The target is UPF0122 protein DCR62_05325, from the Terrabacteria group.

Target sequence: MMNQNLEKKNHYNILYSYYQDLLTEKQKEVFENYYFEDYSLSEISLALKVSRNAIWDLLKKVERNLDNYENKLHLYQKNINLNKQLDLLKKYVNPEGLKIIEKIKEME

Starting binder sequence: MTISELVAEYLKAAAAGADSPELRKALEKIYEEYQSMSLDERREELSRRGGFSLVNVLNNPEFKRVQRELRRERRRRRSRRRR

Predicted starting complex, target first:
Amino acid sequence: MMNQNLEKKNHYNILYSYYQDLLTEKQKEVFENYYFEDYSLSEISLALKVSRNAIWDLLKKVERNLDNYENKLHLYQKNINLNKQLDLLKKYVNPEGLKIIEKIKEME
Amino acid sequence: MTISELVAEYLKAAAAGADSPELRKALEKIYEEYQSMSLDERREELSRRGGFSLVNVLNNPEFKRVQRELRRERRRRRSRRRR
Repeated sequence: MMNQNLEKKNHYNILYSYYQDLLTEKQKEVFENYYFEDYSLSEISLALKVSRNAIWDLLKKVERNLDNYENKLHLYQKNINLNKQLDLLKKYVNPEGLKIIEKIKEME
Repeated sequence: MTISELVAEYLKAAAAGADSPELRKALEKIYEEYQSMSLDERREELSRRGGFSLVNVLNNPEFKRVQRELRRERRRRRSRRRR
């Protein structure tokens, strides 16, 4: 059975890895504290001296921004598609070709 | 060891069916290395195309548990020294 809450958190953290440079420093700071450092809204609120509601609103805006960026740029979807084709290509290449495929995957 | 190497070690151990204490120790090493990195270094590692393994570790519930526990231990040690 799928874990929808874990999958949702993974989703935004993956998109963040692609699109973080398009976010403001404040948006990055709050996202990172909440999602990567696992601080509560209350802990972030106290540290940044901003209300919990403002933190939550900002996180929701970041999530919408990340989804909008992916809907327009498709960097994550393109990476998924590339890796799928590289995996299929593996069965048609010799060991030197496999080395090249692995180099391409490392570049991603 | 770099963060990328530590993450690779964890993933290999998990795939090999390593027991819970071994996997937890590997996650503790990742936490300590991640904490030693500057903010710019962390962001750079996250944006590298090979960085998806790091993101998956950071999202791992067991890693978050390790993170909370080690953060609590560092707070206790600082509190004792200030007395």

All structures and binding effects here are computed rather than measured.

## Variant 1

Problem: Is alanine in place of the binder's Val55 something I'd regret ordering?

Solution: Probably; predicted binding gets worse. Valine rests against target Asn13 and Ile14, whereas the alanine variant has no reliable pose. The smaller side chain may leave too little packing in this setting. The starting design remains the running best.

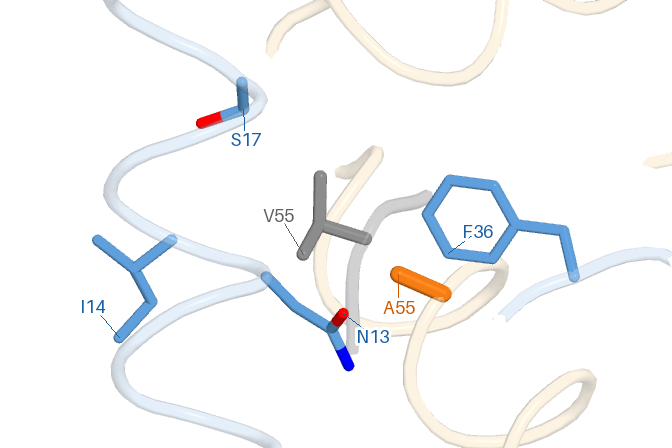
Alanine in place of Val55 near target Asn13 and Ile14, with the old side chain gray, the new one orange and target residues blue. Here and below, any dashes link polar atoms that lie close in one sampled model; the discussion ignores those that don't recur across predictions.

## Variant 2

Problem: With arginine in place of Ser47, valine in place of Phe52 and alanine in place of Asn59, does the binder still hold on as well?

Solution: Yes, and it is predicted to hold better. Ser47 only grazes the target, while the longer, positive arginine forms a salt bridge with target Asp21. Val52 gives up phenylalanine's packing on target Tyr18 and Asn79, and Ala59 loses hydrogen bonds to target Asn10 and Asn13. The bridge may outweigh these losses, though no edit is tested alone. All three carry forward.

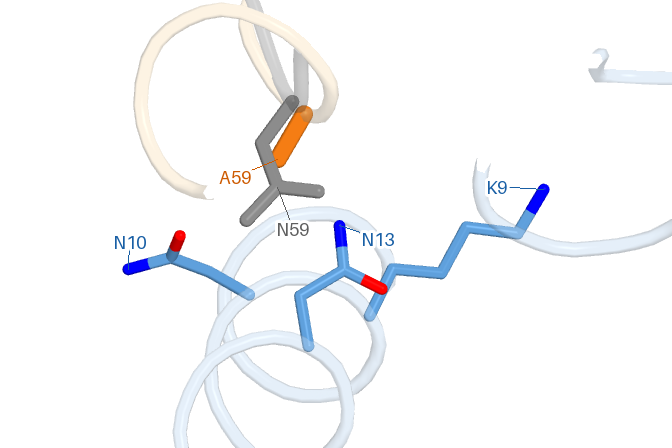
Alanine in place of Asn59, beside target Lys9, Asn10 and Asn13.

## Variant 3

Problem: Were the binder to carry valine in place of Arg71, how would it fare?

Solution: Likely far worse than the running best. Arg71 forms a salt bridge and a backbone hydrogen bond with target Glu37 and lies against target Tyr39. Valine's short, uncharged side chain can supply neither bond, which probably explains why no dependable pose emerges.

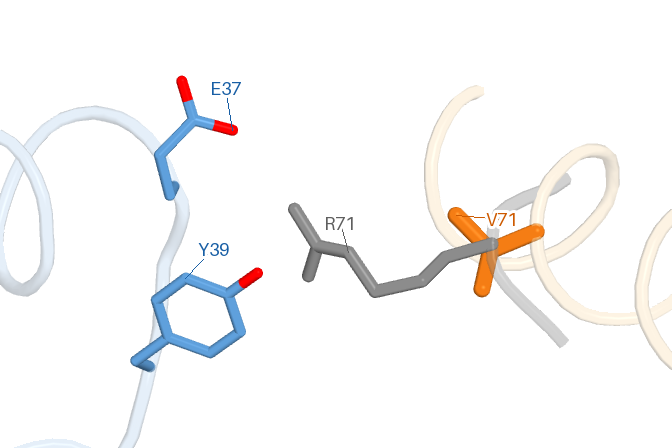
Valine in place of Arg71, with target Glu37 and Tyr39.

## Variant 4

Problem: Do isoleucine in place of Leu39, alanine in place of Arg47 and valine in place of Arg49 help or hurt?

Solution: They hurt predicted binding badly. Ala47 loses the bridge to target Asp21. Val49 trades a hydrogen bond to the backbone of target Lys105 for packing on target Glu108, and position 39 loses its faint contacts. Removing two arginines from an acidic neighborhood is a plausible cause.

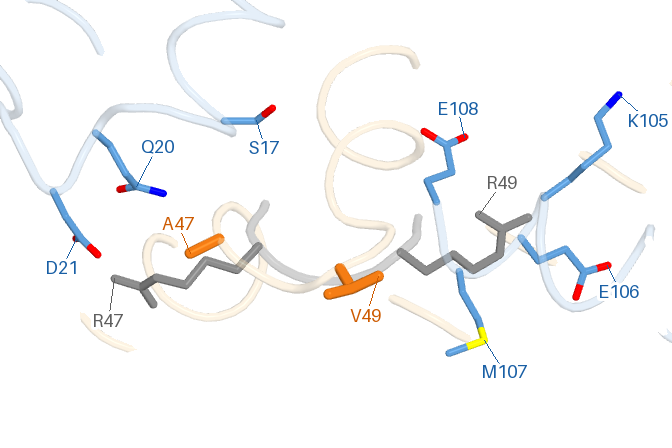
Valine in place of Arg49 and alanine in place of Arg47, with target Asp21, Lys105 and Glu108.

## Variant 5

Problem: I need a binder at least as good as the running best. Does one with methionine in place of Arg43, leucine in place of Val55 and methionine in place of Lys64 clear that bar?

Solution: No, it is predicted to fall far short, with no trustworthy pose. Arg43 pairs with target Glu25 and Glu32, and Lys64 with target Asp38. Methionine offers length but no charge for those bridges. Leucine may also crowd target Asn13 and Ile14.

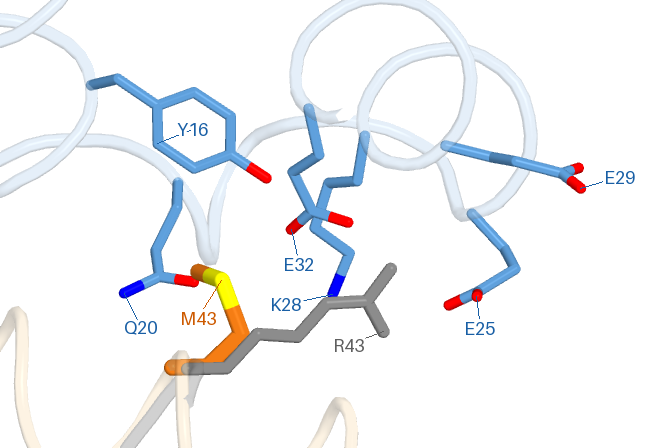
Methionine in place of Arg43, overlaid on the earlier pose near target Glu25 and Glu32.

## Variant 6

Problem: Are alanine in place of Leu46, tyrosine in place of Arg47 and histidine in place of Lys64 harmful or helpful to the complex?

Solution: Very harmful, by prediction, and the pose becomes uncertain. Leu46 nestles against target Tyr16 and Phe36, aromatic rings that alanine would struggle to reach. Tyrosine and the mostly neutral histidine are also poor substitutes in the bridges to target Asp21 and Asp38.

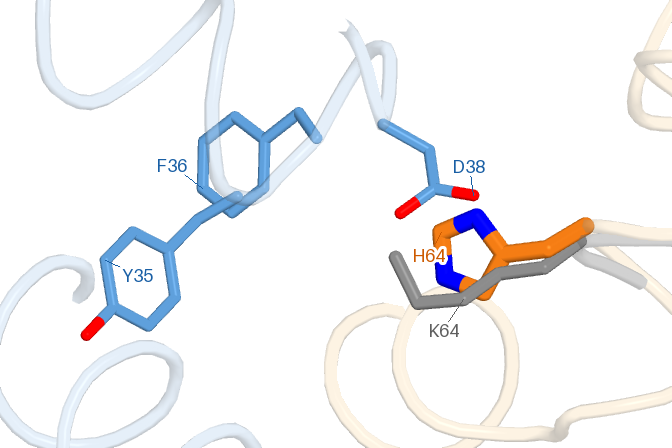
Histidine in place of Lys64, overlaid on the earlier pose near target Tyr35, Phe36 and Asp38.

## Variant 7

Problem: Would I regret ordering tyrosine in place of Val55, histidine in place of Asn56 and alanine in place of Arg71?

Solution: Probably; predicted binding drops sharply and no pose is convincing. Losing Arg71's bonds to target Glu37 could suffice, as variant 3 suggests. Two new rings may also be too bulky near target Ile14.

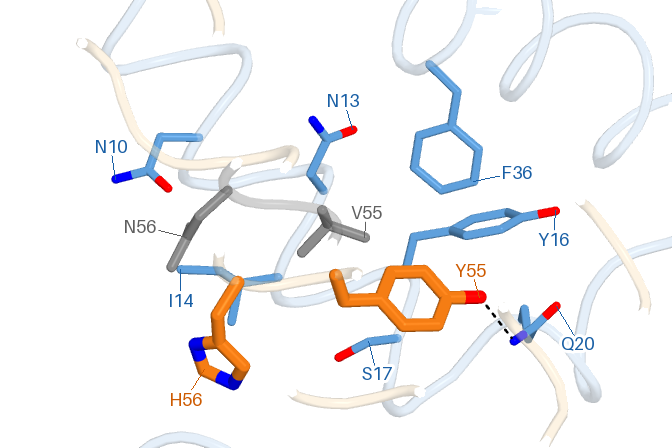
Tyrosine in place of Val55 and histidine in place of Asn56, near target Asn10, Asn13 and Ile14.

## Variant 8

Problem: With glutamate in place of Ser20, arginine in place of Gln35 and alanine in place of Val55, does the binder keep its grip?

Solution: Yes, and the predicted grip improves. Ala55 gives up valine's packing on target Ile14 and Phe36 but gains a backbone hydrogen bond to target Asn13. Binder Asn56 now meets target Ile14, and Ala59 meets target Asn13, so the helix may sit closer. Glu20 and Arg35 make no lasting target contact, leaving their role unexplained. Since Ala55 scores a loss in variant 1, its value seems to depend on context. All three edits carry forward.

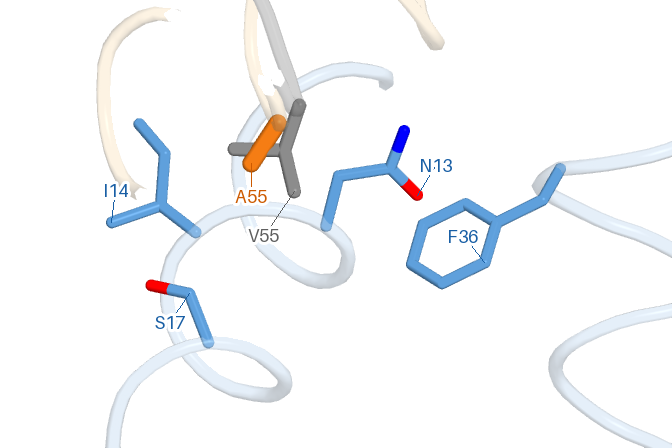
Alanine in place of Val55, with target Asn13, Ile14 and Phe36.

## Variant 9

Problem: How would the binder fare with lysine in place of Arg43, asparagine in place of Lys64 and aspartate in place of Gln67?

Solution: Likely far worse, with no settled pose. Lysine keeps the charge but may not span target Glu25 and Glu32 as arginine's broad tip does. Asn64 cannot form a salt bridge with target Asp38. Gln67 bonds to the backbone of target Phe36, whereas aspartate would bring negative charge beside target Glu37.

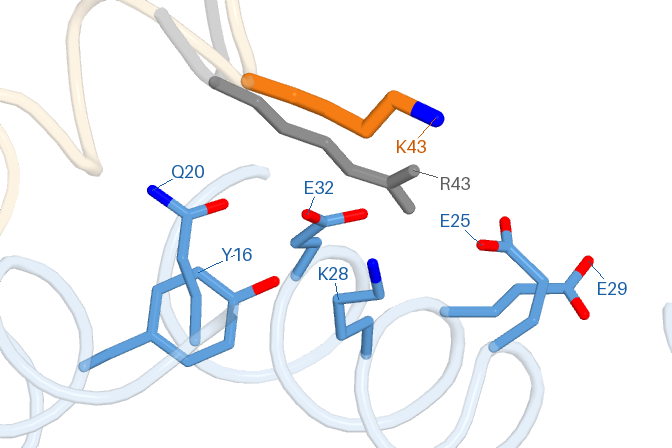
Lysine in place of Arg43, overlaid on the earlier pose near target Glu25 and Glu32.

## Variant 10

Problem: Do glutamate in place of Arg43, isoleucine in place of Ala55 and proline in place of Asn56 help or hurt?

Solution: They are predicted to hurt greatly, leaving the pose unresolved. Glu43 would probably repel target Glu25 and Glu32. Isoleucine adds bulk beside target Asn13, and proline cannot replace Asn56's hydrogen bond to target Asn10 and may distort the helix.

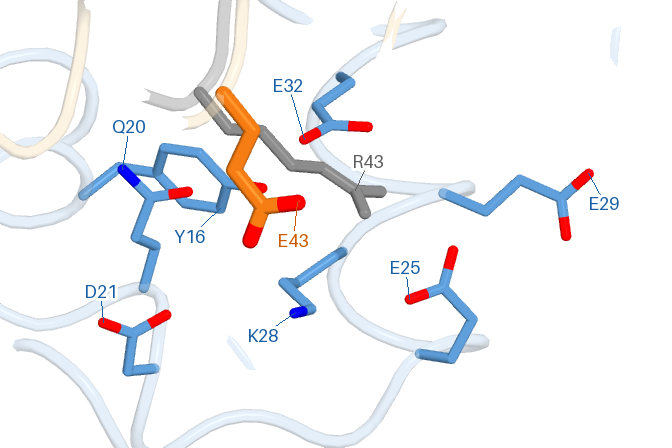
Glutamate in place of Arg43, overlaid on the earlier pose near target Glu25 and Glu32.

## Variant 11

Problem: Does a variant with glutamine in place of Arg43, isoleucine in place of Leu46 and aspartate in place of Asn56 at least match the running best?

Solution: No, the prediction puts it far behind, without a credible pose. Neutral glutamine cannot keep Arg43's salt bridges. Isoleucine branches nearer the backbone than leucine and may fit target Tyr16 and Phe36 less well, while Asp56 would put a charge beside hydrophobic target Ile14.

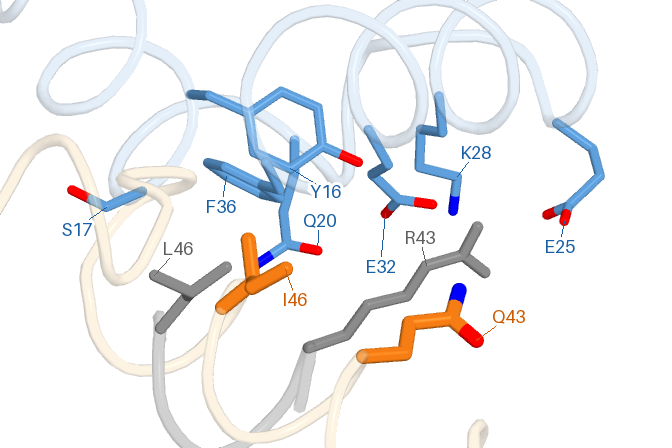
Glutamine in place of Arg43 and isoleucine in place of Leu46, overlaid on the earlier pose near target Tyr16, Glu25, Glu32 and Phe36.

## Variant 12

Problem: Are glutamine in place of Tyr34, aspartate in place of Arg43 and methionine in place of Leu58 harmful or helpful?

Solution: Very harmful in the model, which finds no reliable pose. Tyr34 only brushes the target, and methionine might preserve Leu58's packing on target Phe36. The likeliest cause is the charge reversal facing target Glu25 and Glu32.

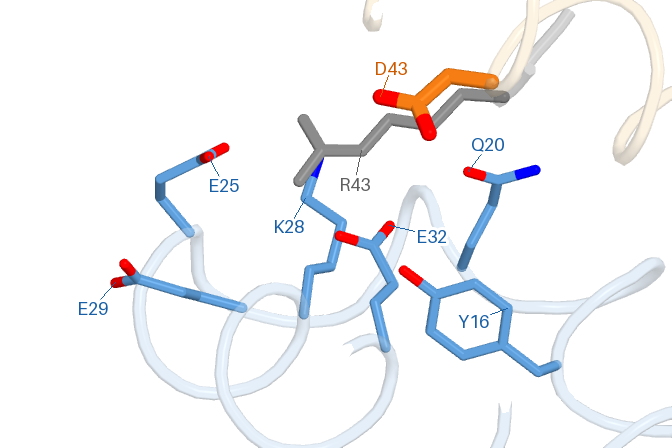
Aspartate in place of Arg43, overlaid on the earlier pose near target Glu25 and Glu32.

## Variant 13

Problem: Are leucine in place of Arg47, arginine in place of Ala55 and isoleucine in place of Leu58 edits I'd regret ordering?

Solution: Probably; predicted binding is far worse and the pose is doubtful. Leucine cannot bridge to target Asp21, arginine may overfill the space by target Asn13, and isoleucine may sit less well on target Phe36.

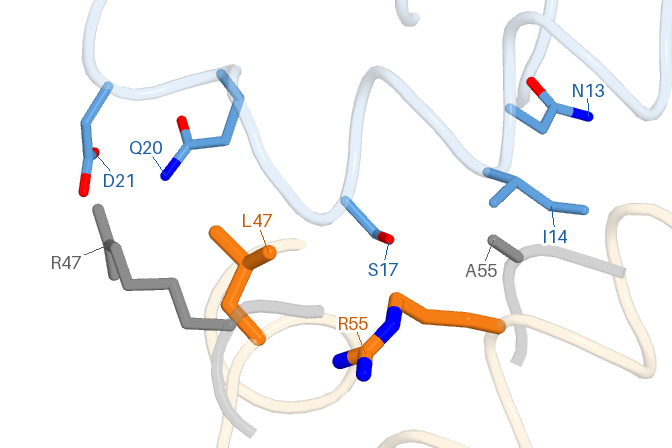
Leucine in place of Arg47 and arginine in place of Ala55, near target Asn13, Ile14 and Asp21.

## Variant 14

Problem: With glutamine in place of Arg68, does the binder hold on as well as before?

Solution: No, it is predicted to hold far less well. A salt bridge with target Asp38 becomes a neutral hydrogen bond. Contact survives, so the charge itself appears to matter.

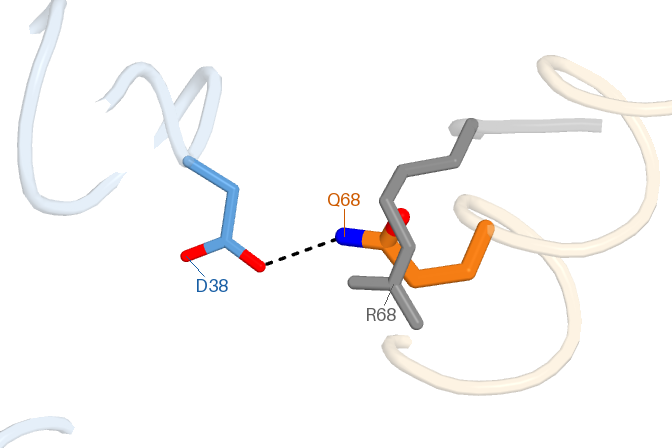
Glutamine in place of Arg68, beside target Asp38.

## Variant 15

Problem: Were the binder to carry glutamine in place of Asn56, how would it fare?

Solution: Likely better than the running best. Glutamine, one carbon longer, still rests on target Ile14 but loses the hydrogen bond to target Asn10, while binder Ala59 gains contact with target Lys9. The contacts do not clearly explain the gain, though glutamine generally suits helices better than asparagine. The edit carries forward.

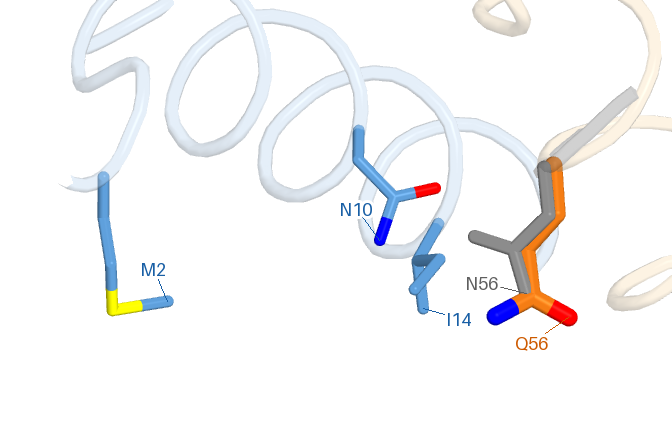
Glutamine in place of Asn56, with target Met2, Asn10 and Ile14.

## Variant 16

Problem: Do lysine in place of Leu39, leucine in place of Arg42 and histidine in place of Lys64 help or hurt?

Solution: Neither; predicted binding is about the same. Lys39 gains a salt bridge with target Glu29. Leu42 trades a bridge to target Glu37 for packing on target Phe36, and binder Tyr34 now hydrogen-bonds to that glutamate. His64 still touches target Asp38 but loses the bridge and a backbone hydrogen bond to target Tyr35. Gains and losses may cancel, and the running best stays.

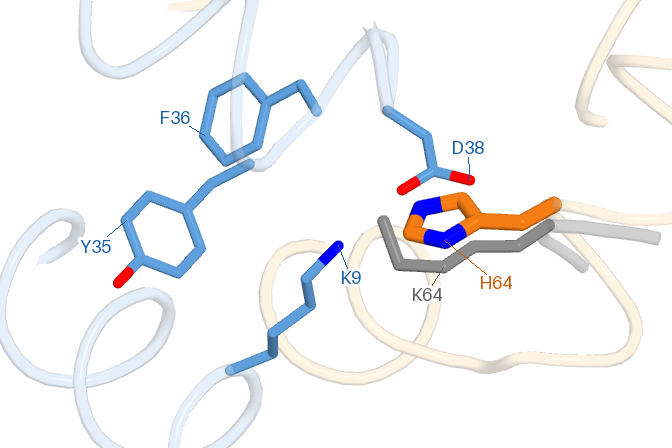
Histidine in place of Lys64, near target Tyr35, Phe36 and Asp38.

## What the predictions favor

The overall best is variant 15, which includes the edits of variants 2 and 8 and is predicted to bind far better than the start.

Final binder sequence: MTISELVAEYLKAAAAGADEPELRKALEKIYEEYRSMSLDERREELRRRGGVSLAQVLANPEFKRVQRELRRERRRRRSRRRR

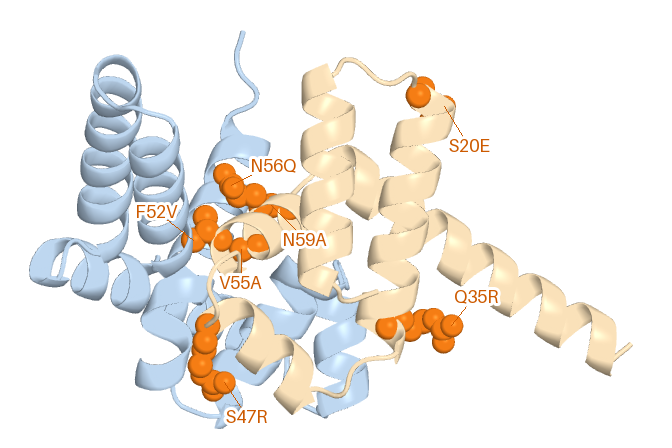
The final complex, with the target pale blue, the binder pale orange and side chains that differ from the start as orange spheres.

The predictions favor long, positive side chains facing the target's acids: Arg43 at target Glu25 and Glu32, Arg47 at target Asp21, and Arg71 at target Glu37. Arg68 also appears important, although its bridge to target Asp38 is not among the final model's contacts. Binder Arg42 and Lys64 add bridges but seem replaceable when other contacts compensate.

The favored packing puts binder Leu46 and Leu58 on target Phe36, with Val52 and Gln56 on target Ile14. Small residues at binder positions 55 and 59 suit target Asn13, though alanine at 55 is favored only in combination with other edits.

The predictions argue against neutral or acidic replacements for the key arginines, and against bulk at position 55. Only the losses at Arg68 and Arg71 are isolated by single edits, so the cases for Arg43, Arg47, the leucines and avoiding bulk remain inferences.